# Matching a Basic, Proline-Bearing Site: Stepwise Edits to a Minibinder

## The chemical problem

The target is a formylmethanofuran dehydrogenase subunit E family protein from an Omnitrophica bacterium; the sequence shown may be one domain of it. Its binding site poses a mixed problem. Arginines and lysines crowd much of the surface, so a partner must answer a good deal of positive charge. Between them lie a proline-containing loop and strand residues that offer nonpolar surface and open backbone groups. A binder must therefore combine charge, grease and backbone pairing in one small face.

The binder is a minibinder of 93 residues. Its first strand runs beside the target's strand residues, a loop reaches the basic patch, and its first helix covers the rest. Structures and binding outcomes alike are computed here, not measured.

Target sequence: MGYNSSSSLNEAVRFHGHLGPYLILGILAGNTAVRKLKSGKYFNLNVKVWGAYKKPKSCLIDGLQLSTGATYGKGNIEKLKGRSIWIEVTNLSNSGRIRLSLKESLVAELKAANTHRAAEVLAKKLYKIKNCAKIFKLSPVTKINNHNP

Starting binder sequence: GTGEAILRQIDPKKNLYEITFPVDDPEVDYSPQNIAETIALLARDVGINVPVEAAKKFLEANGKEKLILPGKKFKVRIKYLGDDRYELEKLPN

This is the structural model for those sequences.
Amino acid sequence: MGYNSSSSLNEAVRFHGHLGPYLILGILAGNTAVRKLKSGKYFNLNVKVWGAYKKPKSCLIDGLQLSTGATYGKGNIEKLKGRSIWIEVTNLSNSGRIRLSLKESLVAELKAANTHRAAEVLAKKLYKIKNCAKIFKLSPVTKINNHNP
Amino acid sequence: GTGEAILRQIDPKKNLYEITFPVDDPEVDYSPQNIAETIALLARDVGINVPVEAAKKFLEANGKEKLILPGKKFKVRIKYLGDDRYELEKLPN
């Protein structure tokens, strides 16, 4: 991040309409997935999300759209019902895939941030976290190898 | 492996596969639950819907720390027993 991060955050809030922690988590999850998969954005990946079907958790979807460029309009992001947040991102060029879910301690922080001010404070805190392992439980990238050696 | 979990098809007709599971990526969660979920994901890529609980029982039976070591891979047979039942069997390398 060698450029203006507050400009990027302002753009996200302008799109979404408010600053909340699930918006930021979606941005971070997508950034993490793109980096780990070494994927292109926009049409080059597919996103599936469970457990973020209703507000406020569904704000995760806007964050994922912003960071990955996968959108409902492109047809490459999909929300599904589930008990907990589970994100799968696939690099469509090589079929590599990663799964992200939330650390339990973060789920507890999200529940505790039950006012607009506390939620906004948490969102700003999350935005500054550089170590994704503090936020997400990551799978390795998964691939298959069909050739016989 | 350098951060990627890879499933290699040895003999699909015999449901025989080899899994490389890296342990050198500090960002990856190596808890038994997360490893089992990753095994289920890999099986899904070859059309086998292994329940996460079956993968978890496989890890418990064989010892996660014996299977998931730096630079190690293991051979596994994934058998469909009918009625949504699956069996994962570790094979000698």

Each step below applies its edits to the best design so far, which at first is the starting design.

## 1. E4D and E37W

Glu4, in a binder loop, packs against the target's Val141 and Lys143 and forms a salt bridge with Lys143. Glu37, on the binder's first helix, packs on the target's Trp86 and pairs with Arg99. The edits shorten the first acid and replace the second with a large aromatic.

Note on E4D with E37W: predicted binding stays about where it was, and neither edit is carried forward. Asp4 keeps all of Glu4's contacts, plausibly because it carries the same negative charge. Trp37 packs on Trp86 and Arg99 without a salt bridge.

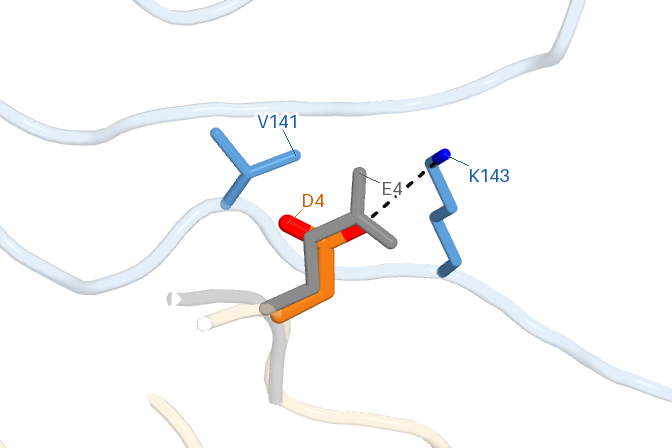
Close-up of E4D, with the old side chain in gray, the new one in orange and the target's Val141 and Lys143 in blue. Throughout, dashed lines are the polar contacts of just the one model drawn; some don't hold up in repeat predictions, and the text doesn't count them.

## 2. I6Y and R44H

Ile6, on the first strand, only grazes the target's Lys143 and Asn145. Arg44, on the first helix, forms a salt bridge with Glu88 but also sits near the like-charged Arg97.

By prediction, the I6Y and R44H variant looks like neither a clearly better nor a clearly worse binder than the best design so far, which stands. Tyr6 makes the same glancing contacts, and His44 has no lasting contact. Elsewhere, the binder's Arg8 loses Asn145, while Thr38 exchanges Pro140 for a hydrogen bond to Arg99. Arg44's mixed surroundings may explain why its loss costs little.

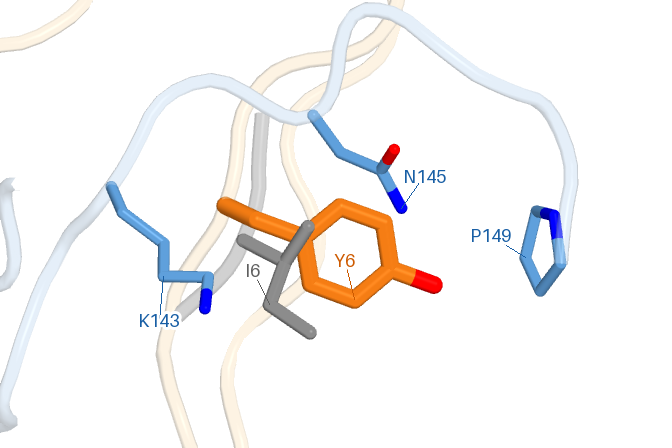
Close-up of I6Y, showing the target's Lys143, Asn145 and Pro149.

## 3. E4Q and D45T

Glu4 returns to the test, this time becoming its uncharged relative, glutamine. Asp45, on the first helix, has a salt bridge with the target's Arg97 and packs on Ile144; threonine takes its place.

The E4Q and D45T variant probably binds far less strongly, according to the model, and the best design so far is kept. No reliable arrangement of the complex is predicted, so the new contacts cannot be read. Both edits remove a negative charge facing a basic target residue, which may well contribute, but their shares cannot be separated.

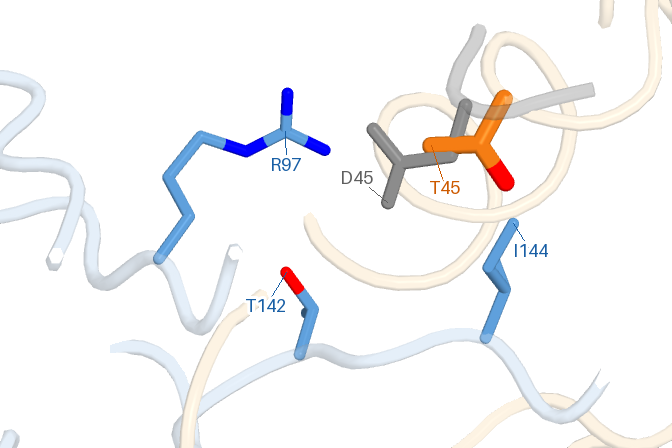
Close-up of D45T, with the variant laid onto the earlier design's pose beside the target's Arg97, Thr142 and Ile144.

## 4. A5L and I10P

Ala5, on the first strand, packs on the target's Pro140 and shares backbone hydrogen bonds with Val141 and Lys143. Ile10, on the same strand, has no steady contact with the target. They become leucine and proline.

One would expect the A5L and I10P variant, compared with the best design so far, to bind the target about as tightly; the edits are not kept. Leu5 preserves every contact of Ala5, and Pro10 still touches nothing steadily. A larger nonpolar side chain seems tolerable beside Pro140. Several helix contacts shift, including the loss of Asn34's hydrogen bond to the target's Arg99, without a clear predicted effect.

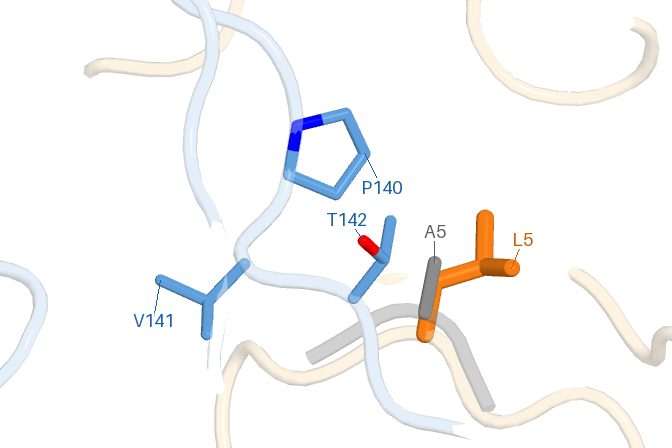
Close-up of A5L, with the target's Pro140, Val141 and Thr142.

## 5. A5R and V28I

The small Ala5, with its packing on Pro140 and its backbone bonds to the target, now becomes a long, charged arginine. Val28, in a binder loop, packs on the target's Ser139 and Pro140 and becomes the slightly larger isoleucine.

Engineered into the best design so far, the A5R and V28I pair is predicted to loosen binding to the target greatly, so it is dropped. Arg5 merely brushes Lys143, and its backbone bonds are gone. Ile28 keeps Val28's contacts and adds Leu138. Like charges at Arg5 and Lys143 are a plausible part of the problem, although the edits were not tested apart.

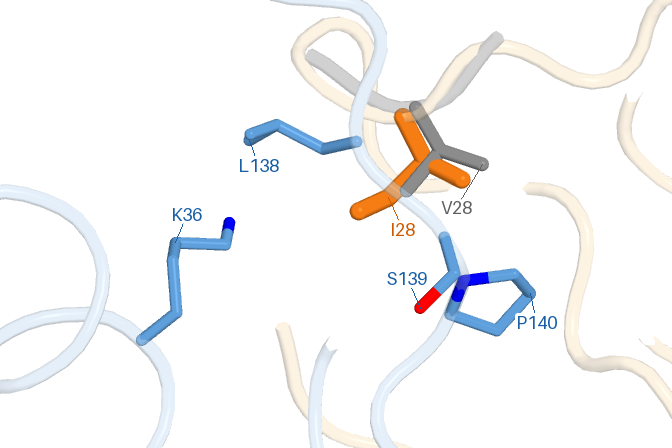
Close-up of V28I, showing the target's Lys36, Leu138, Ser139 and Pro140.

## 6. D25E and E37F

Asp25, in a binder loop, forms a salt bridge with the target's Lys36. Glu37 again has its packing on Trp86 and its salt bridge with Arg99. The edits lengthen the first acid and make the second aromatic.

Note on D25E with E37F: predicted binding holds roughly level, and the best design so far does not change. Glu25 loses the steady contact with Lys36, although the backbone of the neighboring Pro26 gains a hydrogen bond to that lysine. Phe37 packs on Arg99, a contact that a flat aromatic ring can plausibly make without a charge of its own.

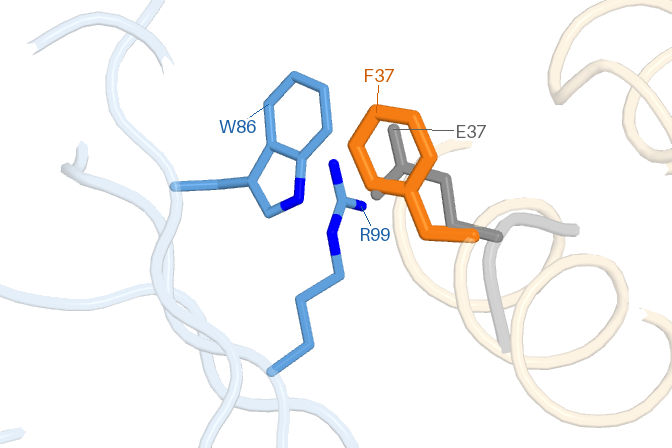
Close-up of E37F, with the target's Trp86 and Arg99.

## 7. E27I and R44Y

Glu27, in a binder loop, forms salt bridges with the target's Arg35 and Lys36 and packs on Cys132. Arg44 has its salt bridge with Glu88 and its uneasy closeness to Arg97. Isoleucine and tyrosine replace them.

The E27I and R44Y variant looks like a far worse binder than the best design so far, by prediction, and is set aside. Ile27 packs on Lys36 and Leu138, while Tyr44 finds no steady partner. Isoleucine cannot answer the positive charge of Arg35 and Lys36, a likely contributor, though R44Y may share the blame.

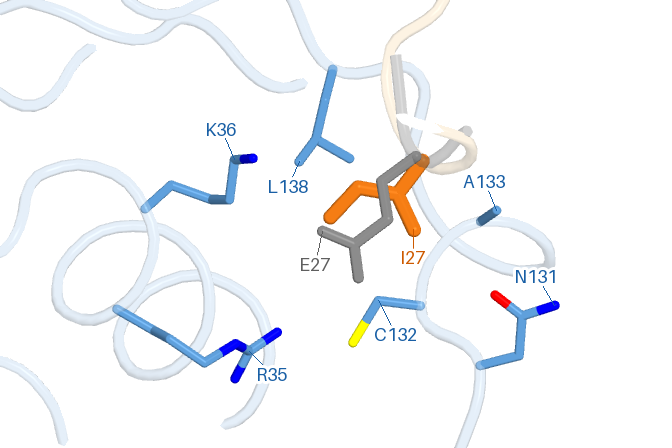
Close-up of E27I, showing the target's Arg35, Lys36, Asn131, Cys132, Ala133 and Leu138.

## 8. R8A and L42K

Arg8, on the first strand, packs on the target's Asn145. Leu42, on the first helix, packs on Thr142. The edits trim the first side chain and give the second a positive charge.

The R8A and L42K variant probably binds less strongly, on the computed evidence, and the best design so far remains. Ala8 has no steady contact. Lys42 forms a hydrogen bond to the backbone of Lys143, but the binder's Arg44 loses its salt bridge with Glu88. Adding positive charge to an already basic site may be unhelpful; the pair leaves each edit's share open.

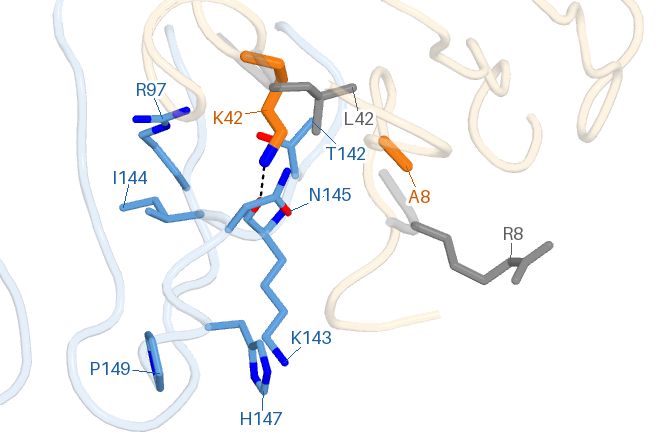
Close-up of L42K and R8A, with the target's Arg97, Thr142, Lys143, Ile144, Asn145, His147 and Pro149.

## 9. E27Y and L42V

Glu27, with its two salt bridges and its packing on Cys132, becomes tyrosine. Leu42, resting on the target's Thr142, becomes the shorter valine.

One would expect the E27Y and L42V variant, compared with the best design so far, to bind the target far more weakly, and it is not adopted. Tyr27 packs on Ala133 and forms neither salt bridge. Val42 keeps the contact with Thr142. The missing negative charge at position 27 is a reasonable suspect, but the pairing prevents a firm assignment.

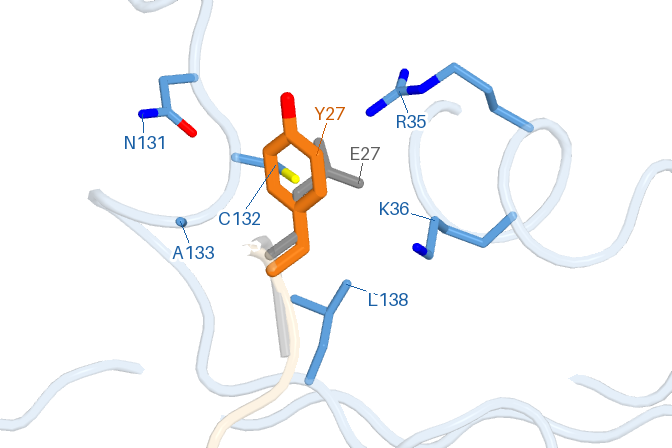
Close-up of E27Y, showing the target's Arg35, Lys36, Asn131, Cys132, Ala133 and Leu138.

## 10. T38S and L42Y

Thr38, on the first helix, packs on the target's Pro140; serine removes its methyl group. Leu42, packing on Thr142, becomes a larger, polar aromatic.

Engineered into the best design so far, the T38S and L42Y edits are predicted to loosen binding to the target, so neither is retained. Ser38 forms a hydrogen bond to Arg99, and Tyr42 just skims Arg97. The binder's Leu7 also loses its backbone bonds to Lys143 and Asn145. Tyrosine's bulk may suit Leu42's place poorly, but T38S could also matter.

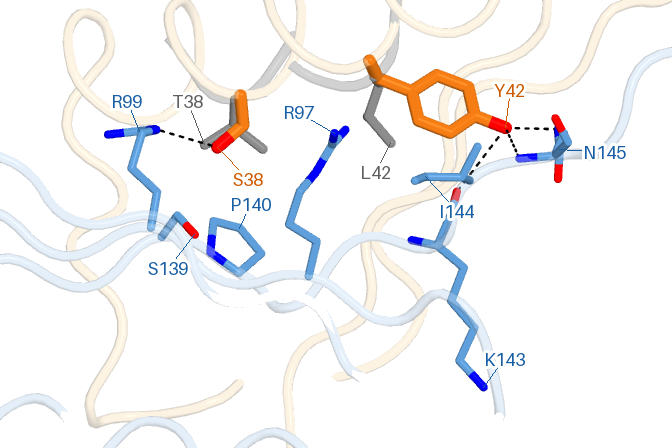
Close-up of L42Y and T38S, with the target's Arg97, Arg99, Ser139, Pro140, Lys143, Ile144 and Asn145.

## 11. E4G and E27D

Glu4 loses its whole side chain here, and with it the means to pack on Val141 and pair with the target's Lys143. Glu27, paired with Arg35 and Lys36, becomes the shorter acid.

Note on E4G with E27D: predicted binding goes down by a large margin, and the best design so far is unchanged. Gly4 only skirts Pro140 and Val141. Asp27 retains both salt bridges and packs on Lys36 and Cys132. The absent charge at position 4 may contribute, yet the preserved contacts of Asp27 do not prove that edit harmless.

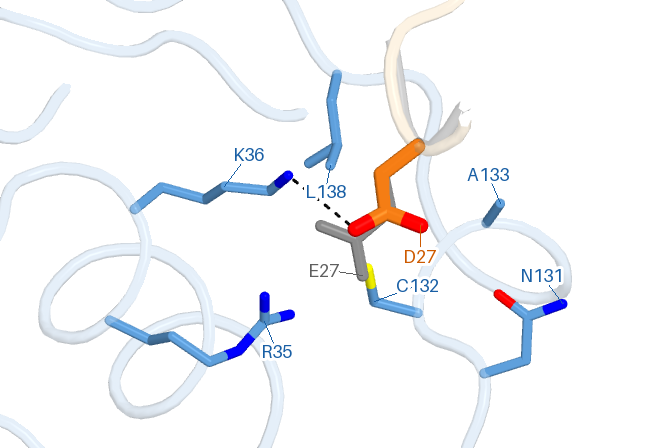
Close-up of E27D, showing the target's Arg35, Lys36, Asn131, Cys132, Ala133 and Leu138.

## 12. E27H and T38L

Histidine takes the place of Glu27, the binder's partner for Arg35 and Lys36. Leucine replaces Thr38, which packs on the target's Pro140.

The E27H and T38L variant looks like a far worse binder than the best design so far in the predictions, and it goes no further. The modelled complex is too uncertain to give trustworthy new contacts. Histidine offers no negative charge to the basic pair, which may matter, but T38L is an equally untested companion.

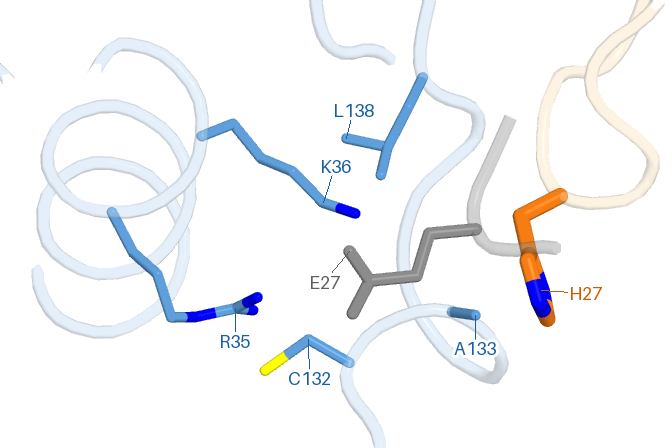
Close-up of E27H, with the target's Arg35, Lys36, Cys132, Ala133 and Leu138.

## 13. E60I and A61E

Glu60 and Ala61 are neighbors on the binder's second helix, and neither has a steady contact with the target. The edits make the first nonpolar and the second acidic.

The E60I and A61E variant probably binds more strongly, as modelled. Both edits are carried forward, giving a new best design so far. Neither new side chain touches the target. At the interface, Ile35 now packs on Pro140, and Thr38 exchanges that proline for a hydrogen bond to Arg99; Glu37 loses Trp86 and Arg44 loses Glu88. These mixed shifts do not explain the gain.

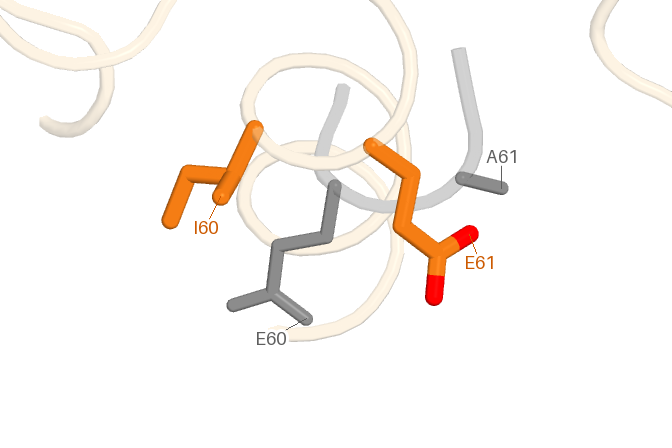
Close-up of E60I and A61E, where no target residue is close enough to be drawn.

## 14. E4Q and V28Q

In the new background, Glu4 still pairs with the target's Lys143 and packs on Val141, and Val28 still packs on Ser139 and Pro140. Both become glutamine.

One would expect the E4Q and V28Q variant, compared with the best design so far, to bind the target far more weakly; E60I and A61E stay, and the new edits do not. Gln4 keeps Val141 but lacks the salt bridge, as an uncharged side chain must. Gln28 retains Val28's contacts, while the binder's Ile35 loses Pro140. The two edits' effects remain entangled.

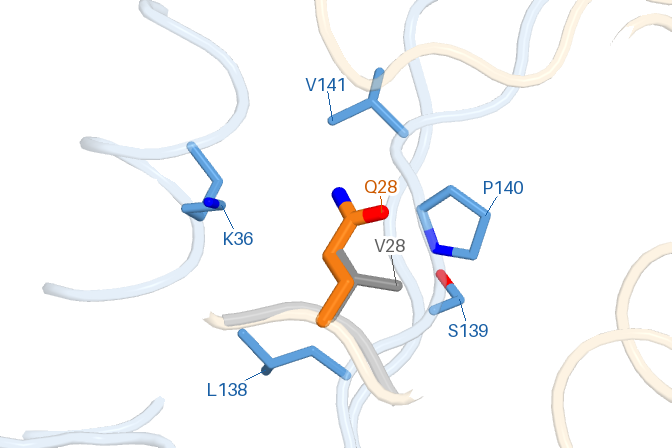
Close-up of V28Q, showing the target's Lys36, Leu138, Ser139, Pro140 and Val141.

## 15. I35L and L41F

Ile35, on the first helix, packs on the target's Pro140, and Leu41, further along, packs on Arg99. One edit rearranges a nonpolar side chain; the other brings in an aromatic ring.

Engineered into the best design so far, the I35L and L41F edits are predicted to preserve binding to the target at about the same level, and they are not kept. Leu35 has no steady contact. Phe41 packs on both Trp86 and Arg99, as its larger nonpolar surface might allow. Any balance between that gain and the loss at Pro140 is only a possibility.

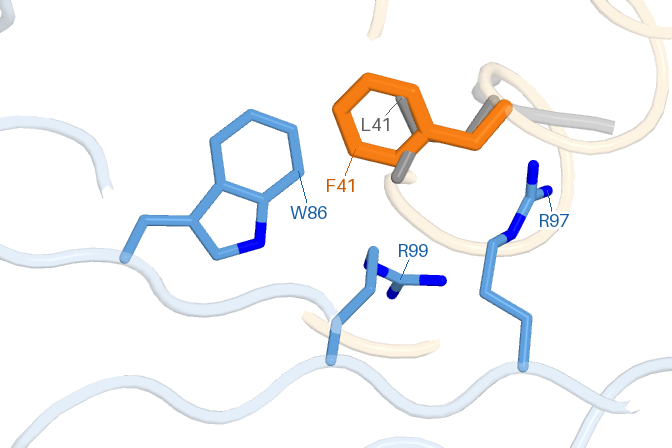
Close-up of L41F, with the target's Trp86, Arg97 and Arg99.

## 16. L7I and N34V

Leu7, on the first strand, shares backbone hydrogen bonds with the target's Lys143 and Asn145 and packs on Ile144. Asn34, on the first helix, uses its backbone to bond Arg99 and its side chain to bond the backbone of Leu138.

Note on L7I with N34V: predicted binding stays nearly put, and the best design so far is retained. Ile7 only glances off Asn145, and Val34 packs on Ser139. The binder's Ile35, Thr38 and Asp45 also lose contacts. So many losses would suggest weaker binding, and the contacts do not explain why little change is predicted.

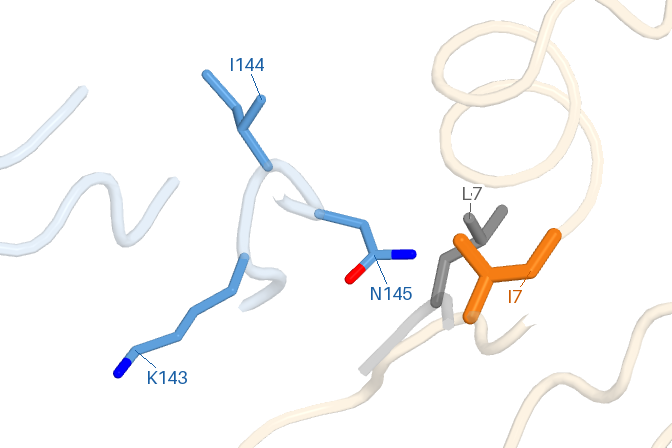
Close-up of L7I, showing the target's Lys143, Ile144 and Asn145.

## 17. L41S and K64F

Leu41 packs on the target's Arg99 and becomes a small, polar serine. Lys64, in a binder loop, has no steady contact with the target and becomes phenylalanine.

The L41S and K64F variant looks like a better binder than the best design so far, by prediction, and both edits are carried forward. Ser41 forms a hydrogen bond to Arg97, a polar contact that may suit this basic patch. Phe64 remains without a steady target contact, so its part in the gain, if any, is unexplained.

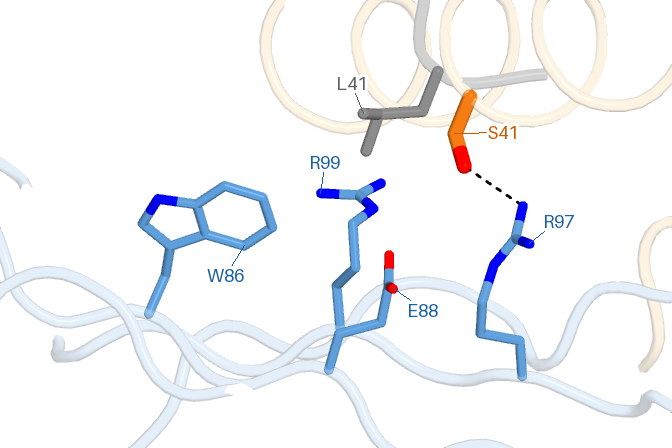
Close-up of L41S, with the target's Trp86, Glu88, Arg97 and Arg99.

## The final design

The last variant is the overall best: the starting design with E60I, A61E, L41S and K64F. It is predicted to bind far better than the start, with a confidently modelled interface.

Final binder sequence: GTGEAILRQIDPKKNLYEITFPVDDPEVDYSPQNIAETIASLARDVGINVPVEAAKKFLIENGFEKLILPGKKFKVRIKYLGDDRYELEKLPN

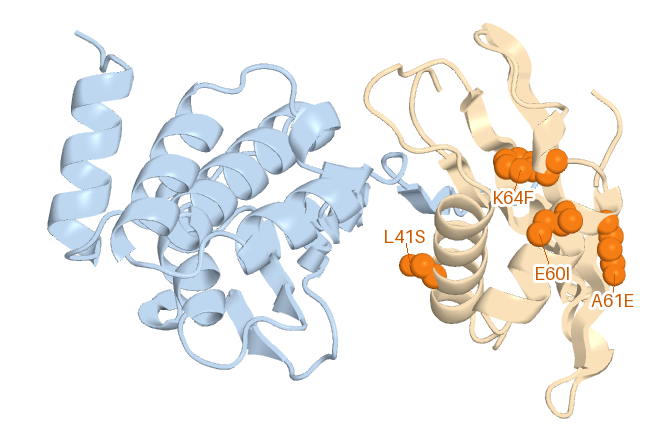
The whole final complex, with the target in pale blue, the binder in pale orange and the side chains that differ from the start as orange spheres.

## What this target wants from a binder

The predictions favor acids where the binder meets the target's basic residues. Glutamate at position 27 is the clearest case: isoleucine, tyrosine, histidine and even aspartate all accompany large predicted losses, though always with a second edit. At position 4, aspartate is tolerated, while glutamine and glycine appear only in much weaker variants. Asp45 deserves similar caution, on thinner evidence. Not every acid is equally critical, since aromatics at position 37 leave predicted binding about level.

Near Pro140, position 5 favors a small or nonpolar side chain; arginine is best avoided. Leucine is the safest choice at position 42, where lysine, tyrosine and valine all occur in weaker pairs. Val28 is worth keeping, although its own contribution was never isolated.

Position 41 accepts phenylalanine and may favor serine, which can reach Arg97. Finally, positions 60, 61 and 64 show that edits away from the interface can accompany predicted gains, for reasons the contacts do not reveal. Contacts alone are an incomplete guide: some variants lose several at little predicted cost, and others keep them yet fall far behind.